# What Dynein Light Chain Roadblock Asks of an Antibody

## The target and its site

The target is dynein light chain roadblock, a subunit of the dynein motor complex. Its sequence may be one domain of the full protein.

Target sequence: MVDVDETIKRIQSQKGVLGVLIMDVCGRPIRSTFDDESTAQYADRLHELCEKSRNVVKDLDQTNDLSFLRMRTKNNEIIIAPDRDYLIAVVSNKST

The site centres on the stretch from Asp24 to Ser32, joined by residues at the chain's start (Met1, Val2, Asp5), by Asp36, Thr39 and Asp44, and by Arg84, Asp85 and Tyr86. It mixes greasy spots such as Ile30 with many charges: Arg28 and Arg31 are positive, while Asp5, Asp24, Asp36, Asp44 and Asp85 are negative.

The binder is an antibody Fv. HC and LC always mean its heavy and light chains, never the target, and numbering runs sequentially along each chain.

Starting binder: VH: EVQLVESGGGLVQPGGSLRLSCAASGFTLSNYYMHWVRQAPGKGLEWVASILAGLSVKYYADSVKGRFTISADTSKNTAYLQMNSLRAEDTAVYYCARELIIDDGTPTYALGYWGQGTLVTVSS VL: DIQMTQSPSSLSASVGDRVTITCRASQSVSDHLAWYQQKPGKAPKLLIYSASNLQSGVPSRFSGSRSGTDFTLTISSLQPEDFATYYCQQQKGRILTFGQGTKVEIK

Modelled complex:
Amino acid sequence: MVDVDETIKRIQSQKGVLGVLIMDVCGRPIRSTFDDESTAQYADRLHELCEKSRNVVKDLDQTNDLSFLRMRTKNNEIIIAPDRDYLIAVVSNKST
Amino acid sequence: EVQLVESGGGLVQPGGSLRLSCAASGFTLSNYYMHWVRQAPGKGLEWVASILAGLSVKYYADSVKGRFTISADTSKNTAYLQMNSLRAEDTAVYYCARELIIDDGTPTYALGYWGQGTLVTVSS
Amino acid sequence: DIQMTQSPSSLSASVGDRVTITCRASQSVSDHLAWYQQKPGKAPKLLIYSASNLQSGVPSRFSGSRSGTDFTLTISSLQPEDFATYYCQQQKGRILTFGQGTKVEIK
Repeated sequence: MVDVDETIKRIQSQKGVLGVLIMDVCGRPIRSTFDDESTAQYADRLHELCEKSRNVVKDLDQTNDLSFLRMRTKNNEIIIAPDRDYLIAVVSNKST
Repeated sequence: EVQLVESGGGLVQPGGSLRLSCAASGFTLSNYYMHWVRQAPGKGLEWVASILAGLSVKYYADSVKGRFTISADTSKNTAYLQMNSLRAEDTAVYYCARELIIDDGTPTYALGYWGQGTLVTVSS
Repeated sequence: DIQMTQSPSSLSASVGDRVTITCRASQSVSDHLAWYQQKPGKAPKLLIYSASNLQSGVPSRFSGSRSGTDFTLTISSLQPEDFATYYCQQQKGRILTFGQGTKVEIK
């Protein structure tokens, strides 16, 4: 079966990817390439952001749903995407 | 084939300490969220703590935060609950439990496997 | 914090009766609600996961459903071995919350 371990390996191997975090829909970490402290902080903050963003999308159009978030920061890029029963967060270099 | 066996319960005075163990077999403990759930005599179920040992992720109920520490020894496939500063209201049967994961790794957030429980009595 | 209000707290019923137990969440939640059966002196046993899915080995007379924030466990035809206490359980974020329990007694 395709599982989260295969998914995280495939994503981590892509050029420019600095790290991958897979969370469940409750915001709990499932797999991570980050250290333990970063994993906890990323899971907490990115899940909250995703939930708030999903609420905004629903408030604006109840028939719509969030497909992904892309944030470009001073130092990097962060993508958060739902994938079935998980949330996948990818931190990468800006060169996209 | 999944089995969970708690141990380490007993009688302890208020302010004392105990360490509970949850020996797991039939699966690799570090791959799953493991939980401690307690039940005071004649009362309902209360969640206490959770761990994902593979990532050192730990969560605690407010009622035990600062007093209890969940941990695991992955080489022994065993989870632990260190209970300090015990109070009379901590008297309960303590269960360890593993989440049910179905089919292709889909989480259910339900506790599919339970140990038999170990009794902790906090009394003068 | 999610609070789970389970009703009734106890009930008595005859063998063959249809029994319904309700668990109400204080906030809108996903379908991630479970039902457990617990007999005296035993650990809880999972019956239903994800609101409506029957756990392996559980008799088909047990079923679960959801309407908004109300979740229901139904026993379509009560059997003598169904004498037990039943708990619902929800997870939101990192917190697991159990209902207070419903004791089912057989007349």

Structures and binding changes alike are a computer model's predictions; nobody has measured them here.

In the starting model, HC Tyr33, Leu52, Leu55, Val57 and Tyr59 cover the target's Arg28 to Ser32. HC Ser56 hydrogen-bonds to Asp36, HC Glu99 pairs with Arg28, and HC Tyr109 lies over Asp24 to Cys26 and Arg28. LC Arg94 pairs with Asp44.

## Tyrosine in place of HC Leu52

I wonder if you could help me understand the effect of tyrosine in place of HC Leu52 on how well the binder recognises the target.

Result: Recognition suffers badly, the model predicts, and the mutation is dropped. Leu52, in CDR-H2, rests against the target's Ile30, one greasy side chain on another. With Tyr52 the model settles on no reliable placement, so no new contacts can be read. Tyrosine's greater bulk and polar hydroxyl may suit this spot poorly.

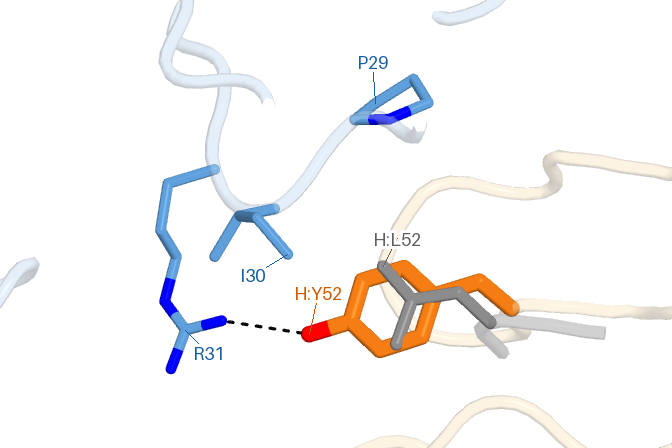
Close-up of tyrosine (orange) in place of HC Leu52 (gray), with target residues Pro29, Ile30 and Arg31 in blue. The close-ups each come from a single predicted structure, whose polar contacts are dashed; the description keeps to bonds found in a majority of the models.

## Alanine in place of HC Leu55

Could alanine in place of HC Leu55 boost the avidity of the binder for the target?

Result: No, it is predicted to weaken binding, and by a large margin; the best design so far is still the starting one. Leu55, also in CDR-H2, touches the target's Pro29, Ile30, Arg31 and Ser32. The model finds no dependable pose for the alanine version. A likely reason is size: alanine is too small to cover what leucine covers.

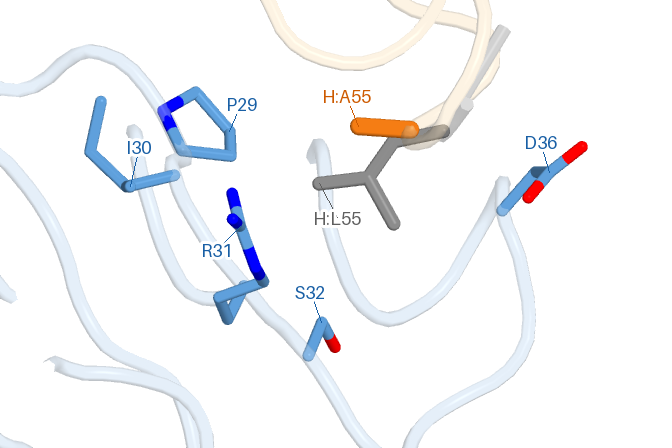
Close-up of alanine in place of HC Leu55, laid onto the earlier design's pose, with target residues Pro29, Ile30, Arg31, Ser32 and Asp36.

## Arginine in place of HC Gly54

Thinking about arginine in place of HC Gly54 for the binder. Worth it?

Result: Probably, yes. A gain in binding is predicted, and the mutation is carried forward. Gly54, in CDR-H2, has no side chain to offer and no steady contact with the target. Arg54 lies against the target's Arg31. Two positive charges so close should cost something, but the added contact of a long side chain may outweigh that.

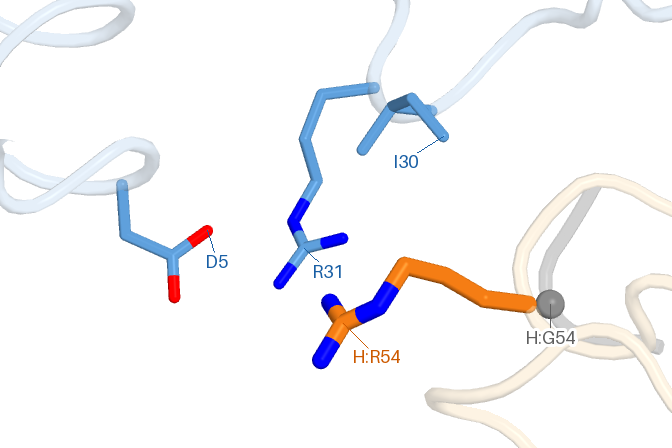
Close-up of arginine in place of HC Gly54, with target residues Asp5, Ile30 and Arg31.

## Arginine in place of HC Tyr109

How does arginine in place of HC Tyr109 affect the way the binder recognises the target?

Result: Recognition looks essentially the same in the model, so the best design so far stands. Tyr109, in CDR-H3, covers Asp24, Val25, Cys26 and Arg28, and its side chain hydrogen-bonds to the backbone of Val25. Arg109 only grazes that area and Asp85, and HC Pro107 loses its contact with Asp85. The contacts alone would suggest a loss, so they don't explain the level result.

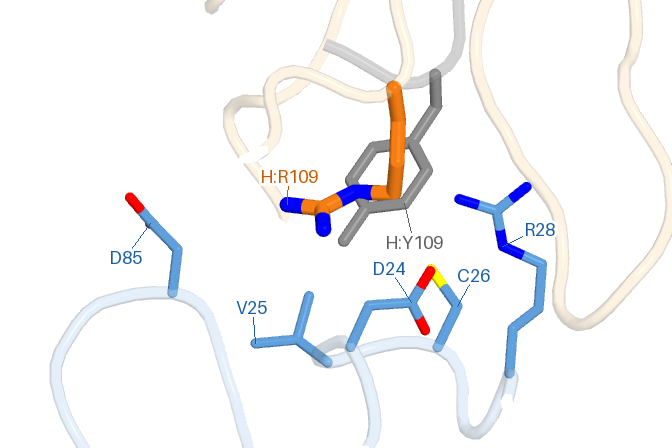
Close-up of arginine in place of HC Tyr109, with target residues Asp24, Val25, Cys26, Arg28 and Asp85.

## Tyrosine in place of HC His35

Could tyrosine in place of HC His35 strengthen the binder's hold on the target?

Result: No, a large drop in binding is predicted, and the mutation is not kept. His35, in CDR-H1, makes only slight contact with the target's Arg28, so little direct contact is at stake. Yet the model loses any trustworthy pose with Tyr35. Perhaps the larger side chain disturbs its surroundings, though the contacts cannot show this.

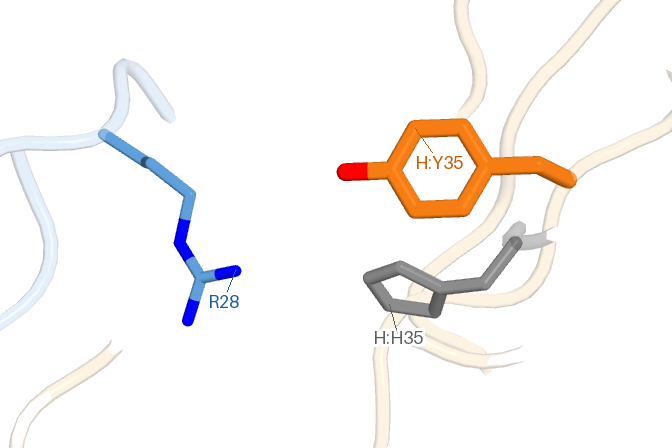
Close-up of tyrosine in place of HC His35, with target residue Arg28.

## Arginine in place of HC Tyr59

Thinking about arginine in place of HC Tyr59. Is it worth making?

Result: Probably not; binding is predicted to fall, and the mutation is set aside. Tyr59, in CDR-H2, lies on the target's Arg28. Arg59 turns to Asp44 instead and forms a salt bridge, while LC Gly93 and Arg94 gain contacts with Cys26 and Arg28. Against that, HC Arg54 leaves Arg31, HC Leu55 leaves Ser32, and HC Gly105 loses its backbone hydrogen bond to Tyr86. The new charge pair seemingly doesn't repay those losses.

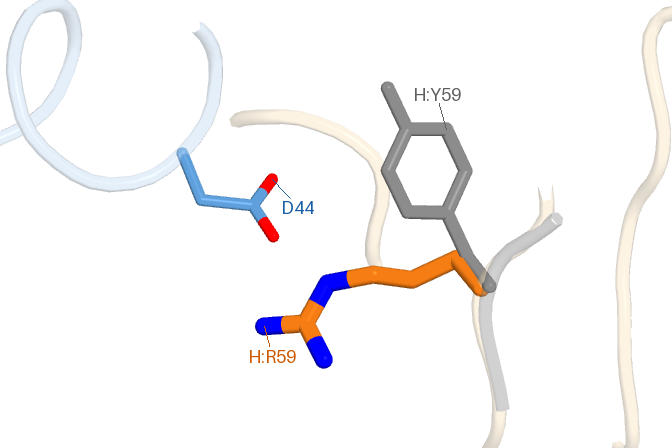
Close-up of arginine in place of HC Tyr59, with the old binder laid onto the new pose and target residue Asp44.

## Lysine in place of HC Tyr33

What does lysine in place of HC Tyr33 do to recognition of the target?

Result: Recognition suffers severely, by the model's estimate, and the best design so far is unchanged. Tyr33, in CDR-H1, lies on the target's Arg28 and Pro29, and its side chain hydrogen-bonds to the backbone of Pro29. No credible pose emerges with Lys33. Lysine gives up the aromatic ring and brings a positive charge towards Arg28, which probably repels it.

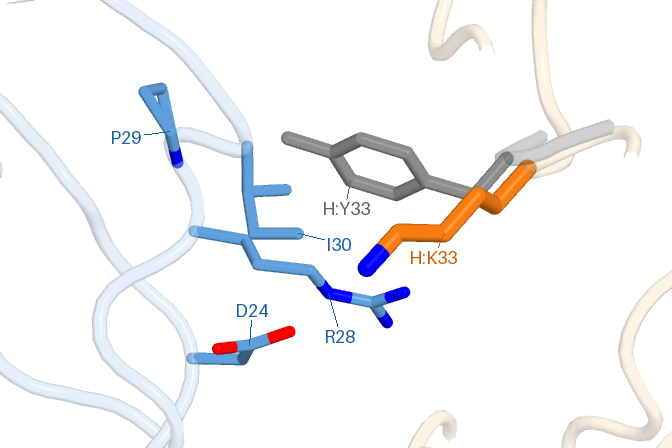
Close-up of lysine in place of HC Tyr33, laid onto the earlier design's pose, with target residues Asp24, Arg28, Pro29 and Ile30.

## Phenylalanine in place of HC Pro107

Could phenylalanine in place of HC Pro107 boost binding to the target?

Result: No, binding is predicted to stay level, and the mutation is not adopted. Pro107, in CDR-H3, touches the target's Asp85. Phe107 reaches Asp24 and Ile30 instead. One modest set of contacts replaces another, which may be why the prediction hardly moves.

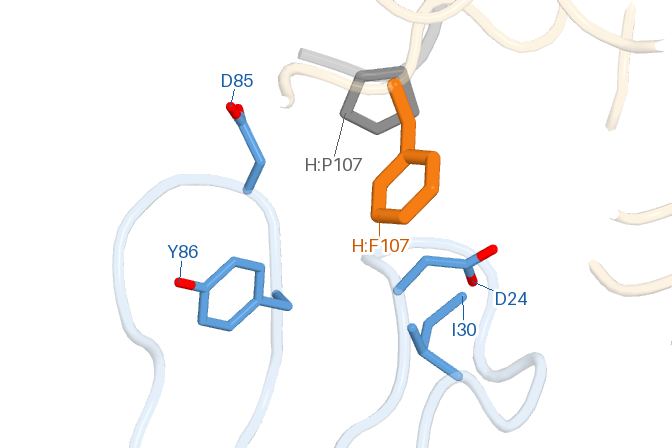
Close-up of phenylalanine in place of HC Pro107, with target residues Asp24, Ile30, Asp85 and Tyr86.

## Glutamine in place of HC Ser56

Thinking about glutamine in place of HC Ser56 for the binder. Worth it?

Result: Probably not; a fall in binding is predicted, and Ser56 stays. This CDR-H2 residue hydrogen-bonds to the target's Asp36. Gln56 still lies against Asp36, but the model no longer shows the hydrogen bond. Glutamine is also polar, so its greater length, rather than its polarity, may be the trouble.

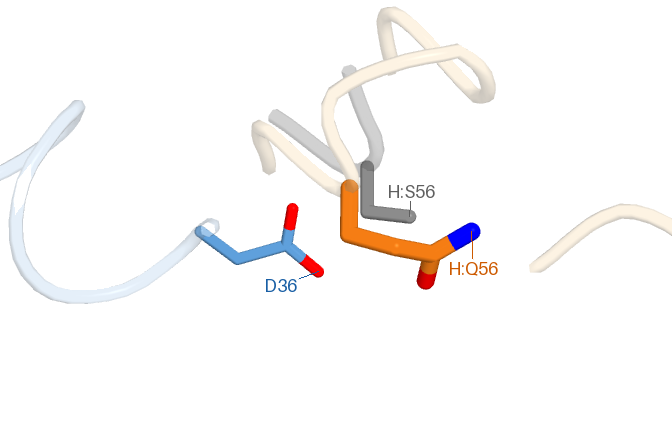
Close-up of glutamine in place of HC Ser56, with target residue Asp36.

## Valine in place of HC Asp104

I'd like to understand how valine in place of HC Asp104 changes the binder's recognition of the target.

Result: Recognition looks essentially the same in the prediction, and the mutation is not carried forward. Asp104, in CDR-H3, comes only loosely near the target's Met1. Val104 makes firmer contact there, as two greasy side chains might. That extra contact seems to add little.

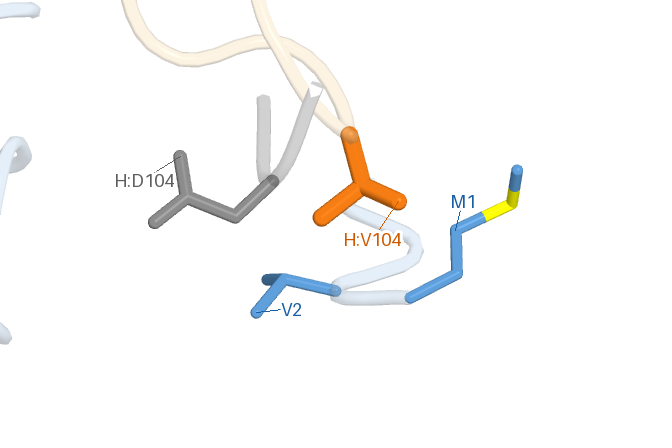
Close-up of valine in place of HC Asp104, with target residues Met1 and Val2.

## Phenylalanine in place of HC Tyr33

Could phenylalanine in place of HC Tyr33 improve binding to the target?

Result: No, binding is predicted to drop, again by a large margin, so Tyr33 remains. Phe33 keeps the ring and its contact with Arg28, but loses contact with Pro29 and, lacking a hydroxyl, the hydrogen bond to that residue's backbone. The whole pose shifts too: HC Arg54 leaves Arg31, HC Leu55 leaves Ser32, and HC Gly105 loses its backbone hydrogen bond to Tyr86. The ring alone is apparently not enough.

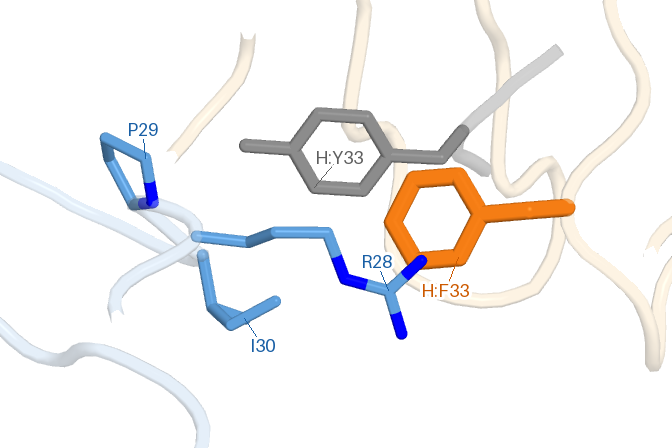
Close-up of phenylalanine in place of HC Tyr33, with target residues Arg28, Pro29 and Ile30.

## Tyrosine in place of HC Arg54

Thinking about tyrosine in place of HC Arg54, the arginine gained earlier. Worth it?

Result: Probably not; binding is predicted to fall sharply, and Arg54 is retained. Arg54 lies along the target's Arg31 despite the like charges. With Tyr54 the model offers no pose to rely on, so its contacts are unknown. Tyrosine lacks arginine's charge and flexible length, and either could matter here.

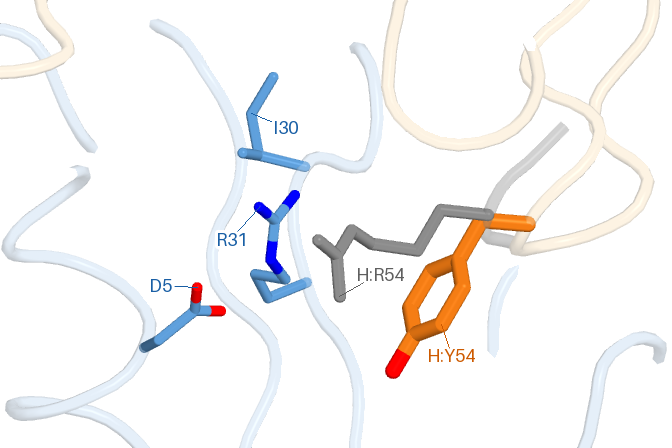
Close-up of tyrosine in place of HC Arg54, with target residues Asp5, Ile30 and Arg31.

## Tyrosine in place of LC Lys92

What is the effect of tyrosine in place of LC Lys92 on how well the binder recognises the target?

Result: Recognition improves, the model predicts, and the mutation joins the best design so far. Lys92, in CDR-L3, has no steady contact with the target. Tyr92 makes only faint contact with Cys26 and Glu51. That is too little to account for the gain with any confidence.

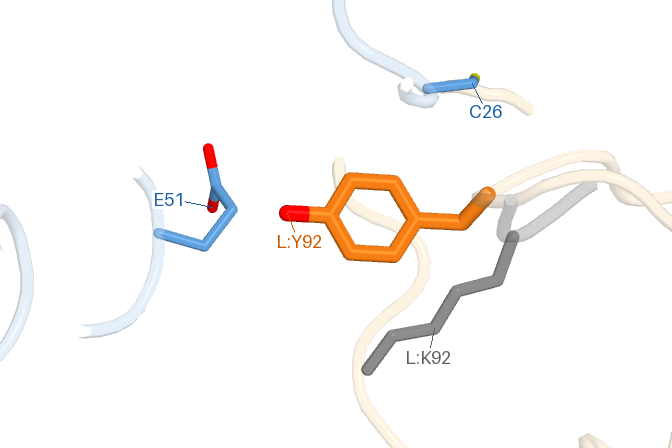
Close-up of tyrosine in place of LC Lys92, with target residues Cys26 and Glu51.

## Lysine in place of LC Arg94

Could lysine in place of LC Arg94 boost the binder's avidity for the target?

Result: Yes, a gain in binding is predicted, and the mutation is carried forward. Arg94, in CDR-L3, forms a salt bridge with the target's Asp44, and its side chain hydrogen-bonds to the backbone of Gly27. Lys94 keeps the salt bridge but not the hydrogen bond, while HC Pro107 gains contact with Tyr86. Both side chains are positive, so the pairing with Asp44 survives; the contacts don't clearly show why lysine does better.

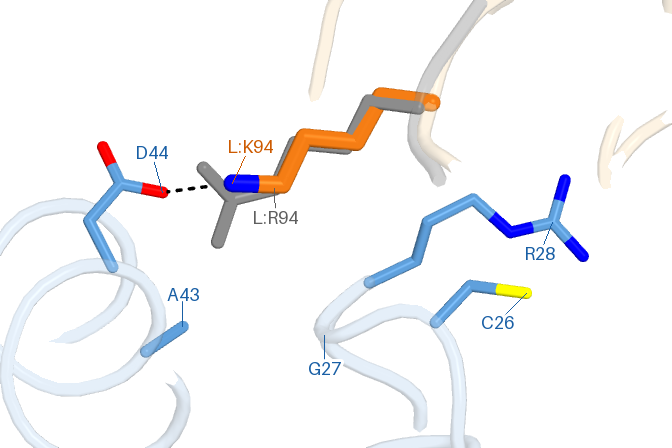
Close-up of lysine in place of LC Arg94, with target residues Cys26, Gly27, Arg28, Ala43 and Asp44.

## Isoleucine in place of HC Thr108

Thinking about isoleucine in place of HC Thr108. Worth trying?

Result: Probably not; binding is predicted to fall, and Thr108 stays. Neither side chain at this CDR-H3 position has steady contact with the target. Nearby, HC Thr106 gains contact with Asp85 while HC Pro107 loses it. That near-even exchange leaves the drop unexplained.

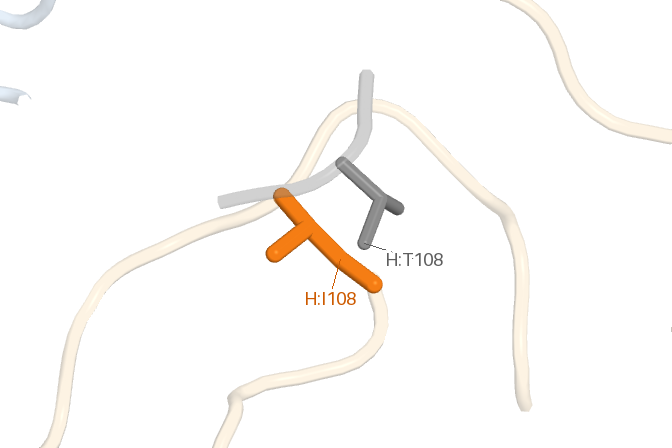
Close-up of isoleucine in place of HC Thr108, with no target residue near enough to be drawn.

## The final design

The best design overall carries three mutations: arginine in place of HC Gly54, tyrosine in place of LC Lys92 and lysine in place of LC Arg94. It is predicted to bind far better than the starting binder, though the model is only moderately confident of the interface. There, HC Arg54 also forms a salt bridge with the target's Asp5.

Final binder: VH: EVQLVESGGGLVQPGGSLRLSCAASGFTLSNYYMHWVRQAPGKGLEWVASILARLSVKYYADSVKGRFTISADTSKNTAYLQMNSLRAEDTAVYYCARELIIDDGTPTYALGYWGQGTLVTVSS VL: DIQMTQSPSSLSASVGDRVTITCRASQSVSDHLAWYQQKPGKAPKLLIYSASNLQSGVPSRFSGSRSGTDFTLTISSLQPEDFATYYCQQQYGKILTFGQGTKVEIK

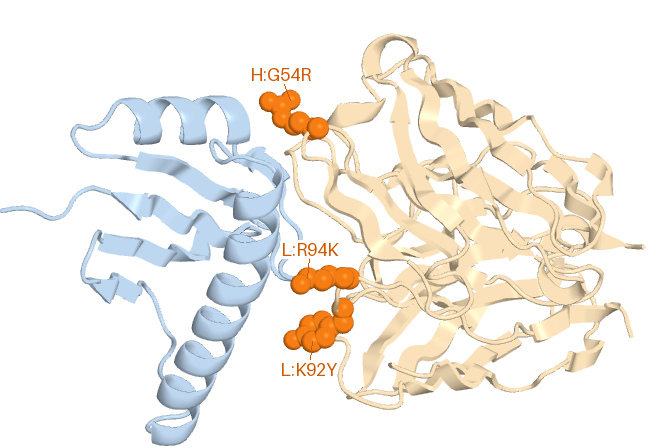
The whole final complex, with the target in pale blue, the binder in pale orange and the side chains that differ from the start as orange spheres.

## What this target wants from a binder

The predictions favor a heavy chain that covers Arg28 to Ser32 closely. Position 33 wants tyrosine, with both ring and hydroxyl: lysine and phenylalanine are each predicted to fare much worse. Positions 52 and 55 want leucine near Ile30, neither swapped for tyrosine at 52 nor trimmed to alanine at 55. Position 54 favors a long, positive arginine over glycine or tyrosine.

Small, polar serine suits position 56 beside Asp36, and tyrosine suits 59 over Arg28; glutamine at 56 and arginine at 59 are each predicted to weaken binding. Histidine at 35 and threonine at 108 are best left alone, even though neither makes much direct contact.

Elsewhere in CDR-H3 the model is more tolerant: the single swaps tried at 104, 107 and 109 change little. HC Glu99, which pairs with Arg28, is never tested, so its importance remains a guess.

On the light chain, position 94 wants a positive side chain facing Asp44, with lysine favored over arginine, and position 92 favors tyrosine over lysine, for reasons the contacts leave open. Above all, the predictions advise against disturbing the fit around Arg28 to Ser32 for the sake of one new charge pair elsewhere.